The target was the protein GrpE.

Target sequence: MTNDNSTPQEPGTAAAETTAAAATQTSPATPEAQLAEAQGRLAEMSDAYLRAKAEVENIRRRSDDEMSKARKFAVEAFAEAMLPVMDSMEAAIAMPDAKVEQVLEGVHATKRQLASALERNKVLEINPAAGTRFDPHQHQAISVVPAEQEANTVVMVLQKGYSIADRVLRPALVTVTAPK

Starting minibinder sequence: SERITRQLIRGADHVVDFLRRLLRRHSGPAAALRVVHLGRRFLEKIKGNARAARHFKRVMRKLLRALLRRHGRRPFLRAFLESALEDASPNSS

The two are predicted to dock like this:
């Protein structure tokens, strides 16, 4: 049975032996060849590691620069949103003959303008109505007072809270009914 | 009842302590306006209990007089604080 000898020994064998001989000569046939191949692989891995480490450092540095720029732009955009509110206040002050009713209308309009500017910048007020369930993530209870409403509910807002982009900047300071 | 009145008085004292802390952190006229505004709102909430309302008015009058000493040279603030003192008088309703 020459199945194992079915390797194409003569012409295919020469090519296969040449390929096998090259693989045998390049494979770890001797201790010196094994060491050289391992050292080569270590050097390649070391170079890849150093390049990856340098790339991570470059990405970190660029990310830090972009974060610094984004902070600066965010402050500028918010400040620009406030400028029309300042202009409206200046116009109202410059009306020496305005009646109290006209001044109050201007104050209400200016306050609405400010609230819109805050809202466009994702700054929302926390101003629970009386009877709202107390929420310690958004509310801080200053005092407990009896009232004709459900237990553990807001009675009065002493100071409005505010959030920005789902983060609480400050809680609403409230009085609440006692827990049951 | 007596229990509810005591609870309202305790709550009123906590509100006044909050108002005093606010005035310690902020000495300007805006804080005085806020104190008057909040005092009036809280009095409205408790005015159905005569004893608690009298207690709160008494404590608020002390606070309003201190504000008047601090800000009384400013005509608008003087008039505003004097009006608030009238609202906190024992004879006001």
């Amino acid at each position: 049975m020459t199945n194992d000898n079915s390797t194409p020994q003569e012409p295919g064998t020469a090519a296969a032996e040449t390929t096998a001989a090259a693989a045998t000569q390049t494979s770890p046939a001797t201790p010196e060849a094994q060491l050289a191949e391992a050292q080569g692989r270590l050097a390649e891995m070391s170079d890849a590691y150093l390049r990856a480490k340098a790339e991570v450092e470059n990405i970190r540095r660029r990310s830090d620069d972009e974060m610094s720029k984004a902070r600066k732009f965010a402050v500028e955009a918010f400040a620009e949103a406030m400028l029309p509110v300042m202009d409206s206040m200046e116009a109202a002050i410059a009306m020496p003959d305005a009646k109290v009713e006209q001044v109050l209308e201007g104050v209400h309009a200016t306050k609405r303008q400010l609230a819109s500017a805050l809202e466009r910048n994702k700054v929302l007020e926390i101003n629970p109505a009386a009877g709202t369930r107390f929420d310690p993530h958004q509310h801080q209870a200053i005092s407990v007072v009896p009232a004709e409403q459900e237990a553990n509910t807001v009675v009065m807002v002493l100071q409005k809270g505010y959030s920005i982009a789902d983060r609480v900047l400050r809680p609403a300071l409230v009085t609440v009914t006692a827990p049951k | 009842s007596e229990r509810i009145t005591r609870q309202l008085i305790r709550g009123a004292d906590h509100v006044v302590d909050f108002l005093r802390r606010l005035l310690r952190r902020h000495s300007g006229p805006a804080a005085a306006l806020r104190v008057v505004h909040l005092g009036r709102r809280f009095l409205e909430k408790i005015k159905g209990n005569a004893r608690a309302a009298r207690h709160f008015k008494r404590v608020m009058r002390k606070l309003l007089r201190a504000l008047l000493r601090r800000h009384g040279r400013r005509p608008f603030l003087r008039a505003f604080l004097e009006s608030a003192l009238e609202d906190a008088s024992p004879n006001s309703s």

All structures and binding outcomes here are predictions drawn from modelled interfaces, not measurements.

The first step was Arg34→Gly in the binder's second helix, where the arginine only grazed the target's Leu158 and Gln159. The variant was predicted to bind far more weakly than the starting design, which remained the baseline. It could not be placed reliably on the target. Such light contacts hardly explained the loss, although glycine, which both removes the side chain and loosens the backbone, may have unsettled the helix.

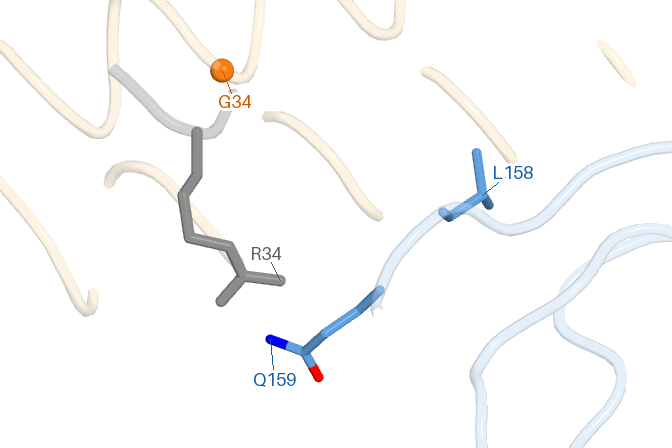
Arg34→Gly, with the old side chain in gray, the new residue in orange and the target's Leu158 and Gln159 in blue. Each close-up shows one of several predicted models, with close polar atoms joined by dashes; the text follows the consensus of the predictions, so the two can differ.

In the binder's first helix, Gln7→Leu replaced a polar side chain that rested against the target's Pro146. The modelled interface was essentially unchanged, and the swap was not kept. Leucine lay against the same proline, while the binder's Arg34 gained a hydrogen bond to the backbone of target Leu158. The glutamine's amide was apparently dispensable for this contact.

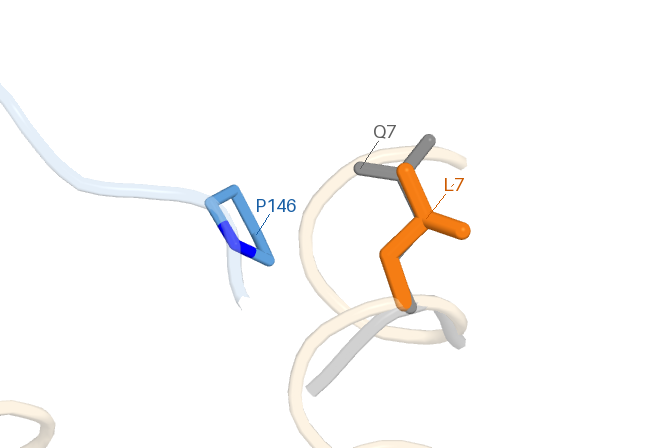
Gln7→Leu beside the target's Pro146.

The next step combined Arg34→Tyr and Lys45→Glu in the second helix. The arginine had brushed the target's Leu158 and Gln159, and the lysine its Ala130, Val155 and Met156. The modelled interface deteriorated, so the baseline stood. No dependable pose emerged, and the cost of placing a ring at one position could not be separated from that of reversing the charge at the other.

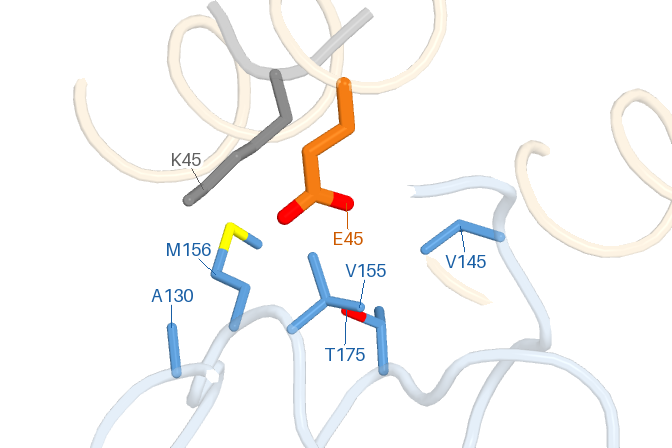
Lys45→Glu with the target's Ala130, Val145, Val155, Met156 and Thr175.

His14→Arg altered a first-helix residue that lay against the target's Ser143. This design was predicted to bind more tightly and became the baseline. Arginine kept the serine contact, while the binder's Ile4 came away from target Pro146. A longer, more flexible polar side chain may have suited this stretch of strand, but the contacts showed no clear source for the gain.

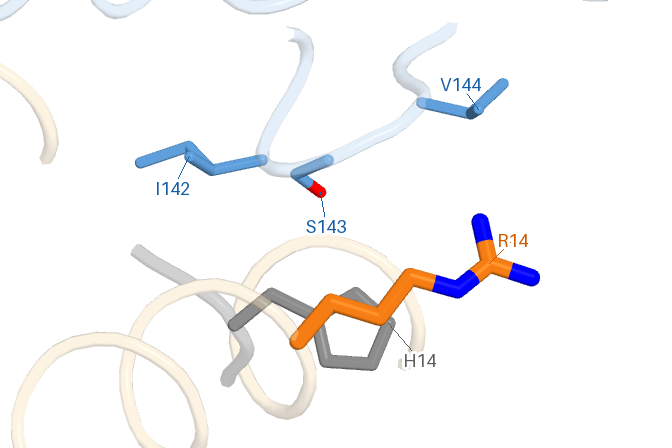
His14→Arg with the target's Ile142, Ser143 and Val144.

In the new baseline, the binder's Arg34 formed a hydrogen bond with the target's Gln159, and the following swap was Arg34→Thr. Predicted binding weakened, and arginine stayed. Threonine scarcely reached Gln159, although the binder's Ile4 returned to target Pro146. Along with the glycine result, this suggested that the position favored a long hydrogen-bond donor that sits comfortably in a helix.

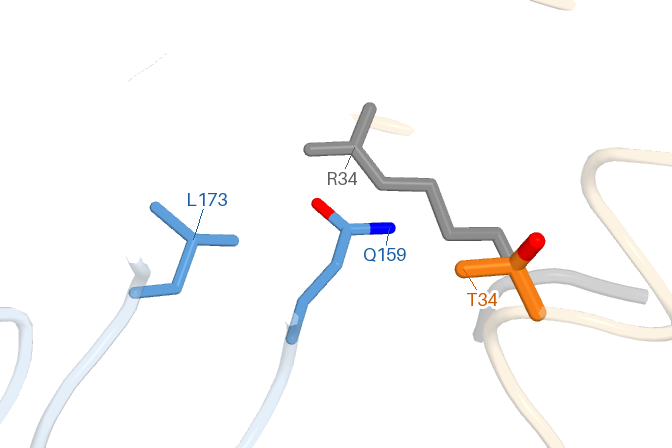
Arg34→Thr with the target's Gln159 and Leu173.

Leu38→Ile exchanged one isomer for another in the second helix, where leucine pressed against the target's Leu158 and Gln159. The modelled interface improved, and Ile38 was carried forward alongside Arg14. Isoleucine held on to Leu158, which the binder's Phe42 now met as well. Moving the branch closer to the backbone probably let the two binder side chains fit more closely around this hydrophobic target residue.

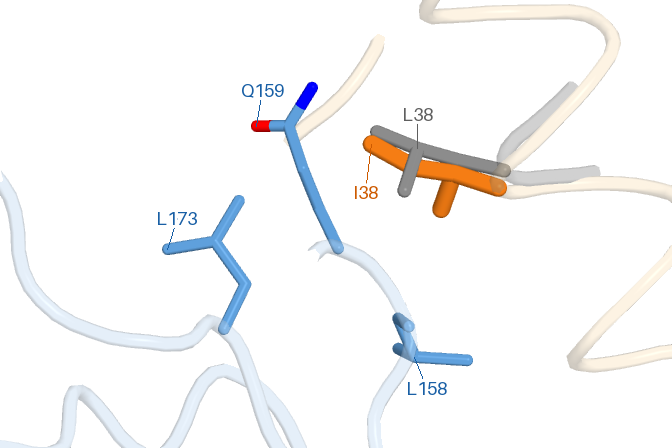
Leu38→Ile with the target's Leu158, Gln159 and Leu173.

Gln7→Phe put an aromatic ring in place of the glutamine lying on the target's Pro146. The modelled interface deteriorated sharply, and the swap was dropped. Phenylalanine spread across target Val144, Val145 and Pro146, but the binder's Arg14 lost its contact with target Ser143. Accommodating the ring may have shifted the first helix, so that broader packing at one end came at the expense of the fit further along.

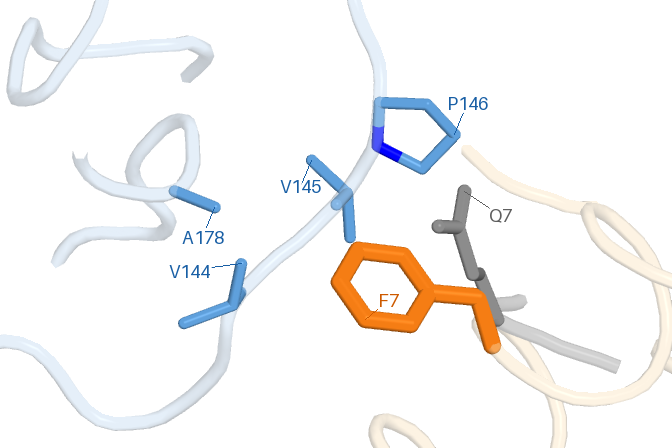
Gln7→Phe with the target's Val144, Val145, Pro146 and Ala178.

Further along the first helix, Phe18→Asp replaced a ring that covered the target's Ile142 and Leu173. Much weaker binding was predicted, and the baseline was retained. The variant had no reliable position on the target. The likely reason was that a short, charged side chain could not cover these nonpolar residues and would be costly to strip of water beside them.

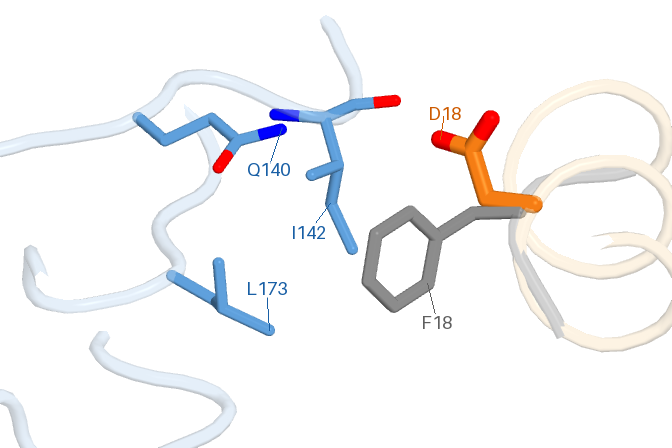
Phe18→Asp, with the variant laid onto the earlier design's pose, near the target's Gln140, Ile142 and Leu173.

Val15→Leu enlarged a first-helix residue that had only skimmed the target's Ile142, Ser143 and Leu158. The design was predicted to bind more weakly and was set aside. Leucine made firmer contact with Ile142 and Leu158, yet the binder's Arg14 again parted from Ser143. There was probably little spare room here, and the added bulk may have propped the helix away from the strand.

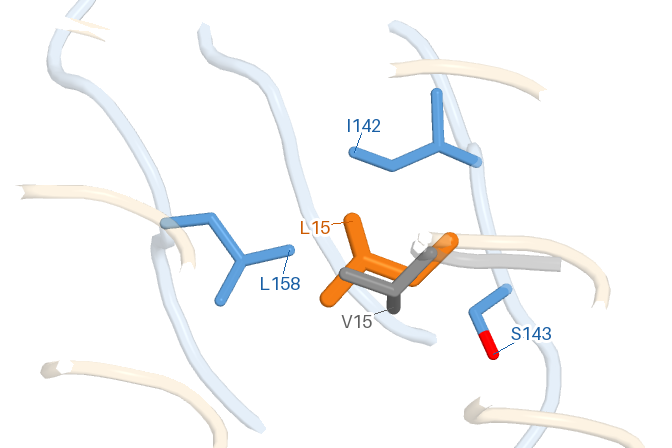
Val15→Leu with the target's Ile142, Ser143 and Leu158.

The step Arg41→Met concerned a second-helix arginine that donated a hydrogen bond to the backbone of the target's Val157 and leaned on its Leu158. Predicted binding stayed about level, leaving the baseline as it was. Methionine preserved the packing without the hydrogen bond. The nonpolar stem of arginine may therefore have supplied much of its value, or methionine's greasier surface may have offset the missing bond.

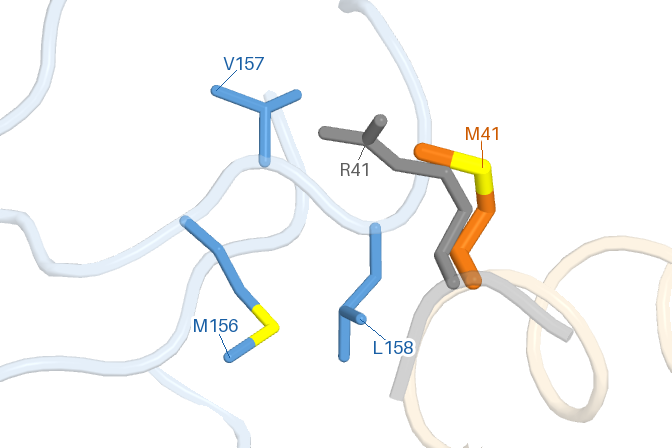
Arg41→Met with the target's Met156, Val157 and Leu158.

Leu8→Glu brought a charge to a first-helix position that touched the target's Val145 and Pro146. The modelled interface neither improved nor deteriorated appreciably, and leucine was retained. Glutamate kept only the proline contact, while the binder's Arg14 gained a hydrogen bond to the backbone of target Val144. The position was perhaps exposed enough for a charged tip to remain in water.

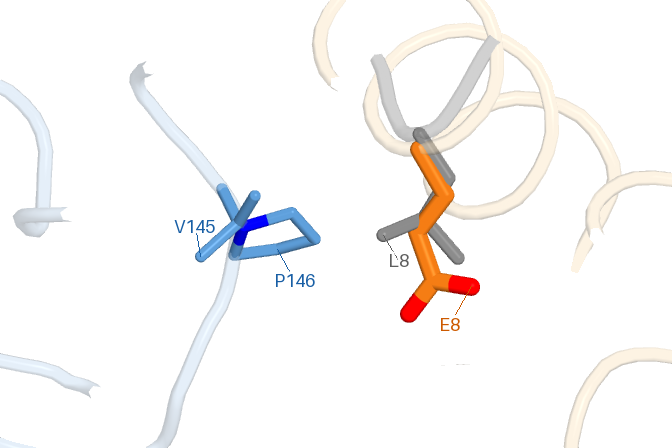
Leu8→Glu beside the target's Val145 and Pro146.

With Gln7→Ile, the glutamine against the target's Pro146 gave way to a β-branched side chain. This variant was predicted to bind far more weakly and went no further. Isoleucine merely grazed target Val144, and target Ser143 lost both its hydrogen bond with the backbone of binder Gly11 and its packing with binder Arg14. Since leucine had been tolerated, albeit on an earlier baseline, shape seemed a likelier cause than hydrophobicity. Branching next to the backbone, like a bulky ring, may have pushed the helix out of place.

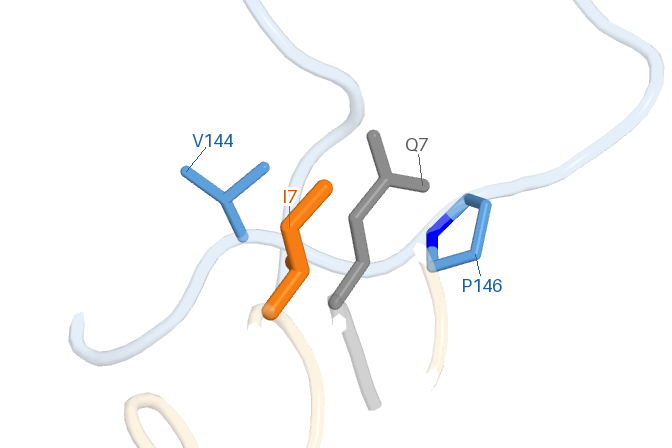
Gln7→Ile with the target's Val144 and Pro146.

Phe18→Tyr added a hydroxyl to the binder's ring over the target's Ile142 and Leu173. The prediction was for much the same binding, so phenylalanine stayed. Tyrosine covered the same residues. Set against the aspartate result, this suggested that a broad nonpolar face was what mattered, and that a polar group on its rim could be accommodated.

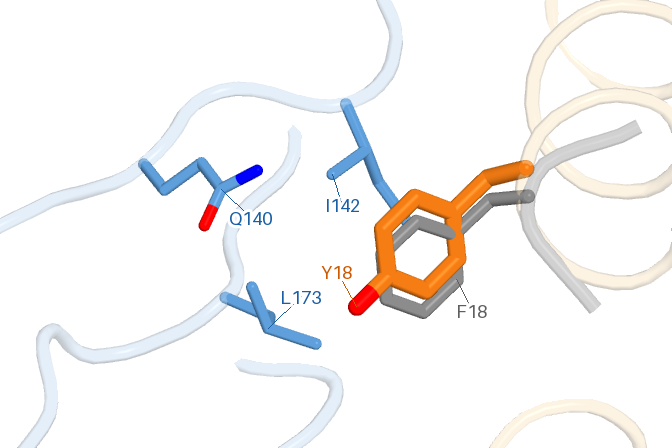
Phe18→Tyr with the target's Gln140, Ile142 and Leu173.

In the binder's fourth helix, Ala88→Phe changed a residue that had no lasting contact with the target. The modelled interface deteriorated, and the swap was discarded. Phenylalanine did not engage the target either, but contacts shifted elsewhere. The binder's Phe18 and Phe42 gained packing with target Leu158 and Met156, respectively, while its Leu8 left target Val145, its Arg41 left Leu158, and its Arg34 lost the hydrogen bond to target Gln159. The large ring may have acted indirectly, by altering how the binder's helices sat together.

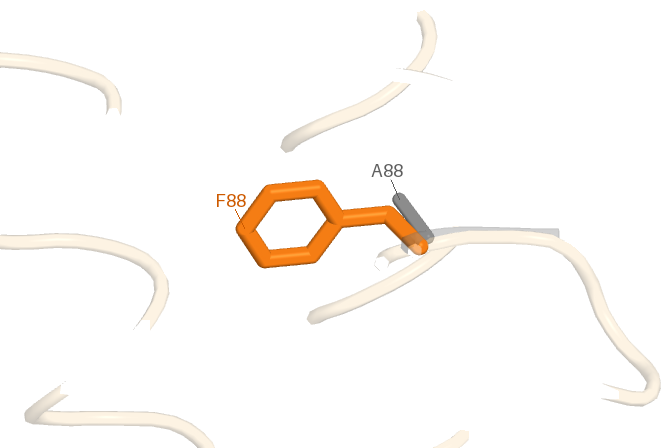
Ala88→Phe, with the old binder laid onto the new pose and no target residue near enough to be drawn.

Arg14→Gln and Lys45→Leu were made in a single step. The arginine had rested on the target's Ser143, and the lysine on its Met156. Tighter binding was predicted, and both swaps joined Ile38 in the baseline. Glutamine kept the serine contact and formed a hydrogen bond to the backbone of target Val144, while leucine settled among target Val145, Val155, Met156 and Thr175. The binder's His37 also gained a hydrogen bond to the backbone of target Leu158. An amide is well suited to exposed strand backbone, as leucine is to a largely nonpolar patch, so either or both may have contributed; neither was tested alone.

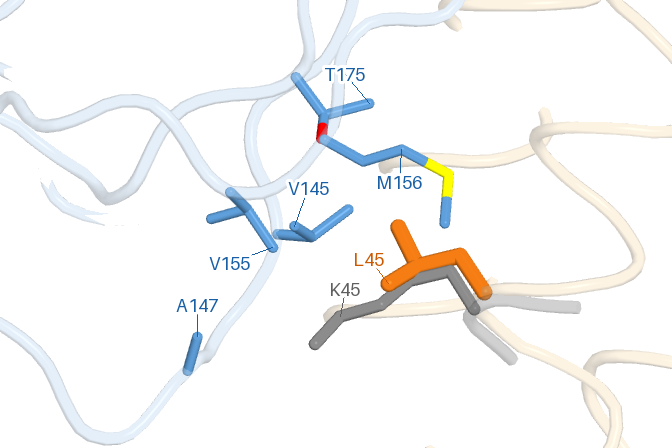
Lys45→Leu with the target's Val145, Ala147, Val155, Met156 and Thr175.

Another pair, Ala50→Pro in the third helix and Leu77→Ala in the fourth, involved binder residues without persistent target contacts. The modelled interface held about even, and neither swap was adopted. The new residues likewise stayed off the target, though the binder's Ile38 lost a contact with target Gln159. Proline can disrupt a helix and trimming a leucine can leave a cavity, but any such effect apparently mattered little at the binding face.

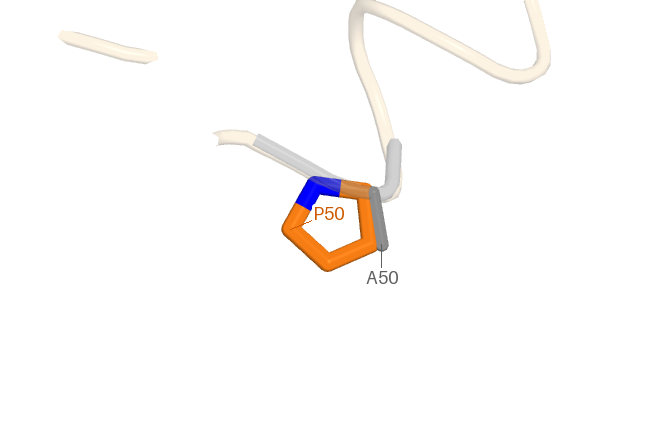
Ala50→Pro, with no target residue close enough to be shown.

Leu8→Gln placed a neutral polar residue where the binder's leucine met the target's Val145 and Pro146. Predicted affinity hardly moved, and the baseline stood. Like glutamate before it, glutamine touched only the proline, and the binder's Ile38 slipped from target Gln159. Together, the two swaps at this position implied that its contact with Val145 was not essential.

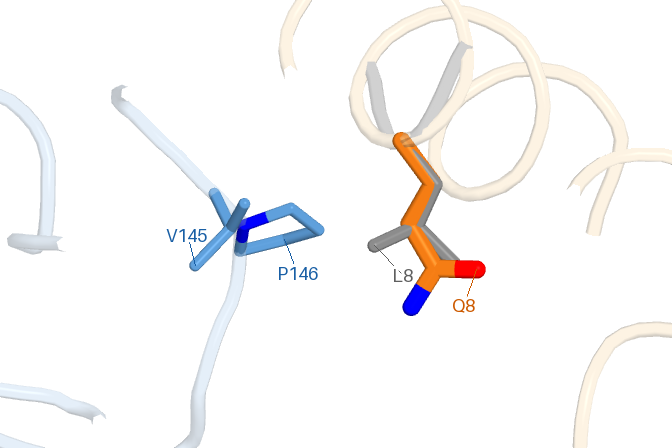
Leu8→Gln beside the target's Val145 and Pro146.

Val15→Ala shortened the binder residue that lightly touched the target's Ile142, Ser143 and Leu158. The variant was predicted to bind about as tightly as the baseline, which was kept. Alanine still brushed Ile142 and Ser143, while the binder's Leu45 lost contact with target Val155. Given the result with leucine, staying small seemed to matter more here than adding packing.

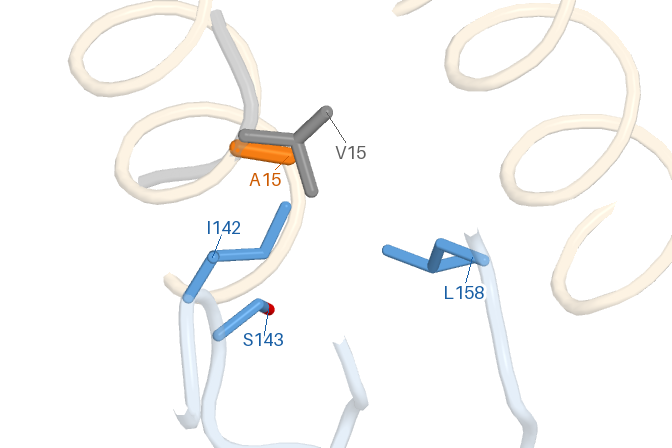
Val15→Ala with the target's Ile142, Ser143 and Leu158.

The best design overall differed from the start by His14→Gln, Leu38→Ile and Lys45→Leu. It was predicted to bind far more tightly than the starting minibinder, and its interface was modelled with confidence.

Final sequence: SERITRQLIRGADQVVDFLRRLLRRHSGPAAALRVVHIGRRFLELIKGNARAARHFKRVMRKLLRALLRRHGRRPFLRAFLESALEDASPNSS

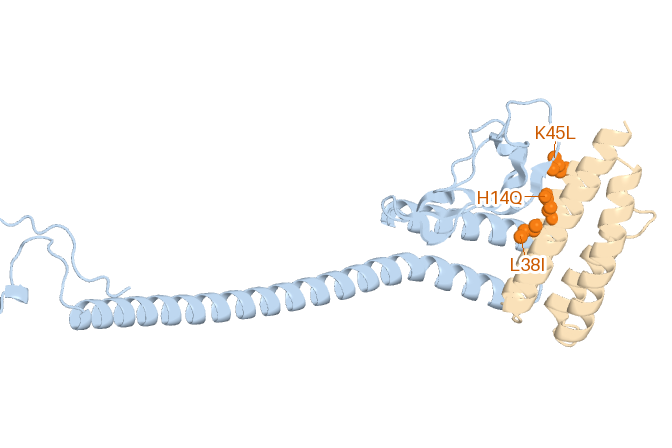
The whole final complex, with the target in pale blue, the binder in pale orange and the side chains that differ from the start as orange spheres.

The predictions favored a binder that laid two helices across the strands of GrpE, covering their nonpolar side chains and forming hydrogen bonds to their backbone. On the first helix, this meant an aromatic residue at position 18, phenylalanine or tyrosine, over target Ile142 and Leu173. It also meant a close approach to target Ser143 and Val144, made by the backbone of binder Gly11 and a flexible hydrogen-bond donor at position 14. On the second helix, the predictions favored arginine at 34 near target Gln159, and isoleucine at 38 sharing target Leu158 with binder Phe42. Position 41 accepted either arginine or methionine against that same leucine. Leucine at 45, favored in combination with glutamine at 14, covered target Val145, Val155, Met156 and Thr175, whereas binder position 8 tolerated polar replacements.

The changes to avoid in the binder, according to the models, were aspartate at 18, glycine or threonine at 34, phenylalanine or isoleucine at 7, and added bulk at 15 or at 88, away from the interface. Extra local packing was disfavored when it came with the loss of the first helix's packing against the target's Ser143.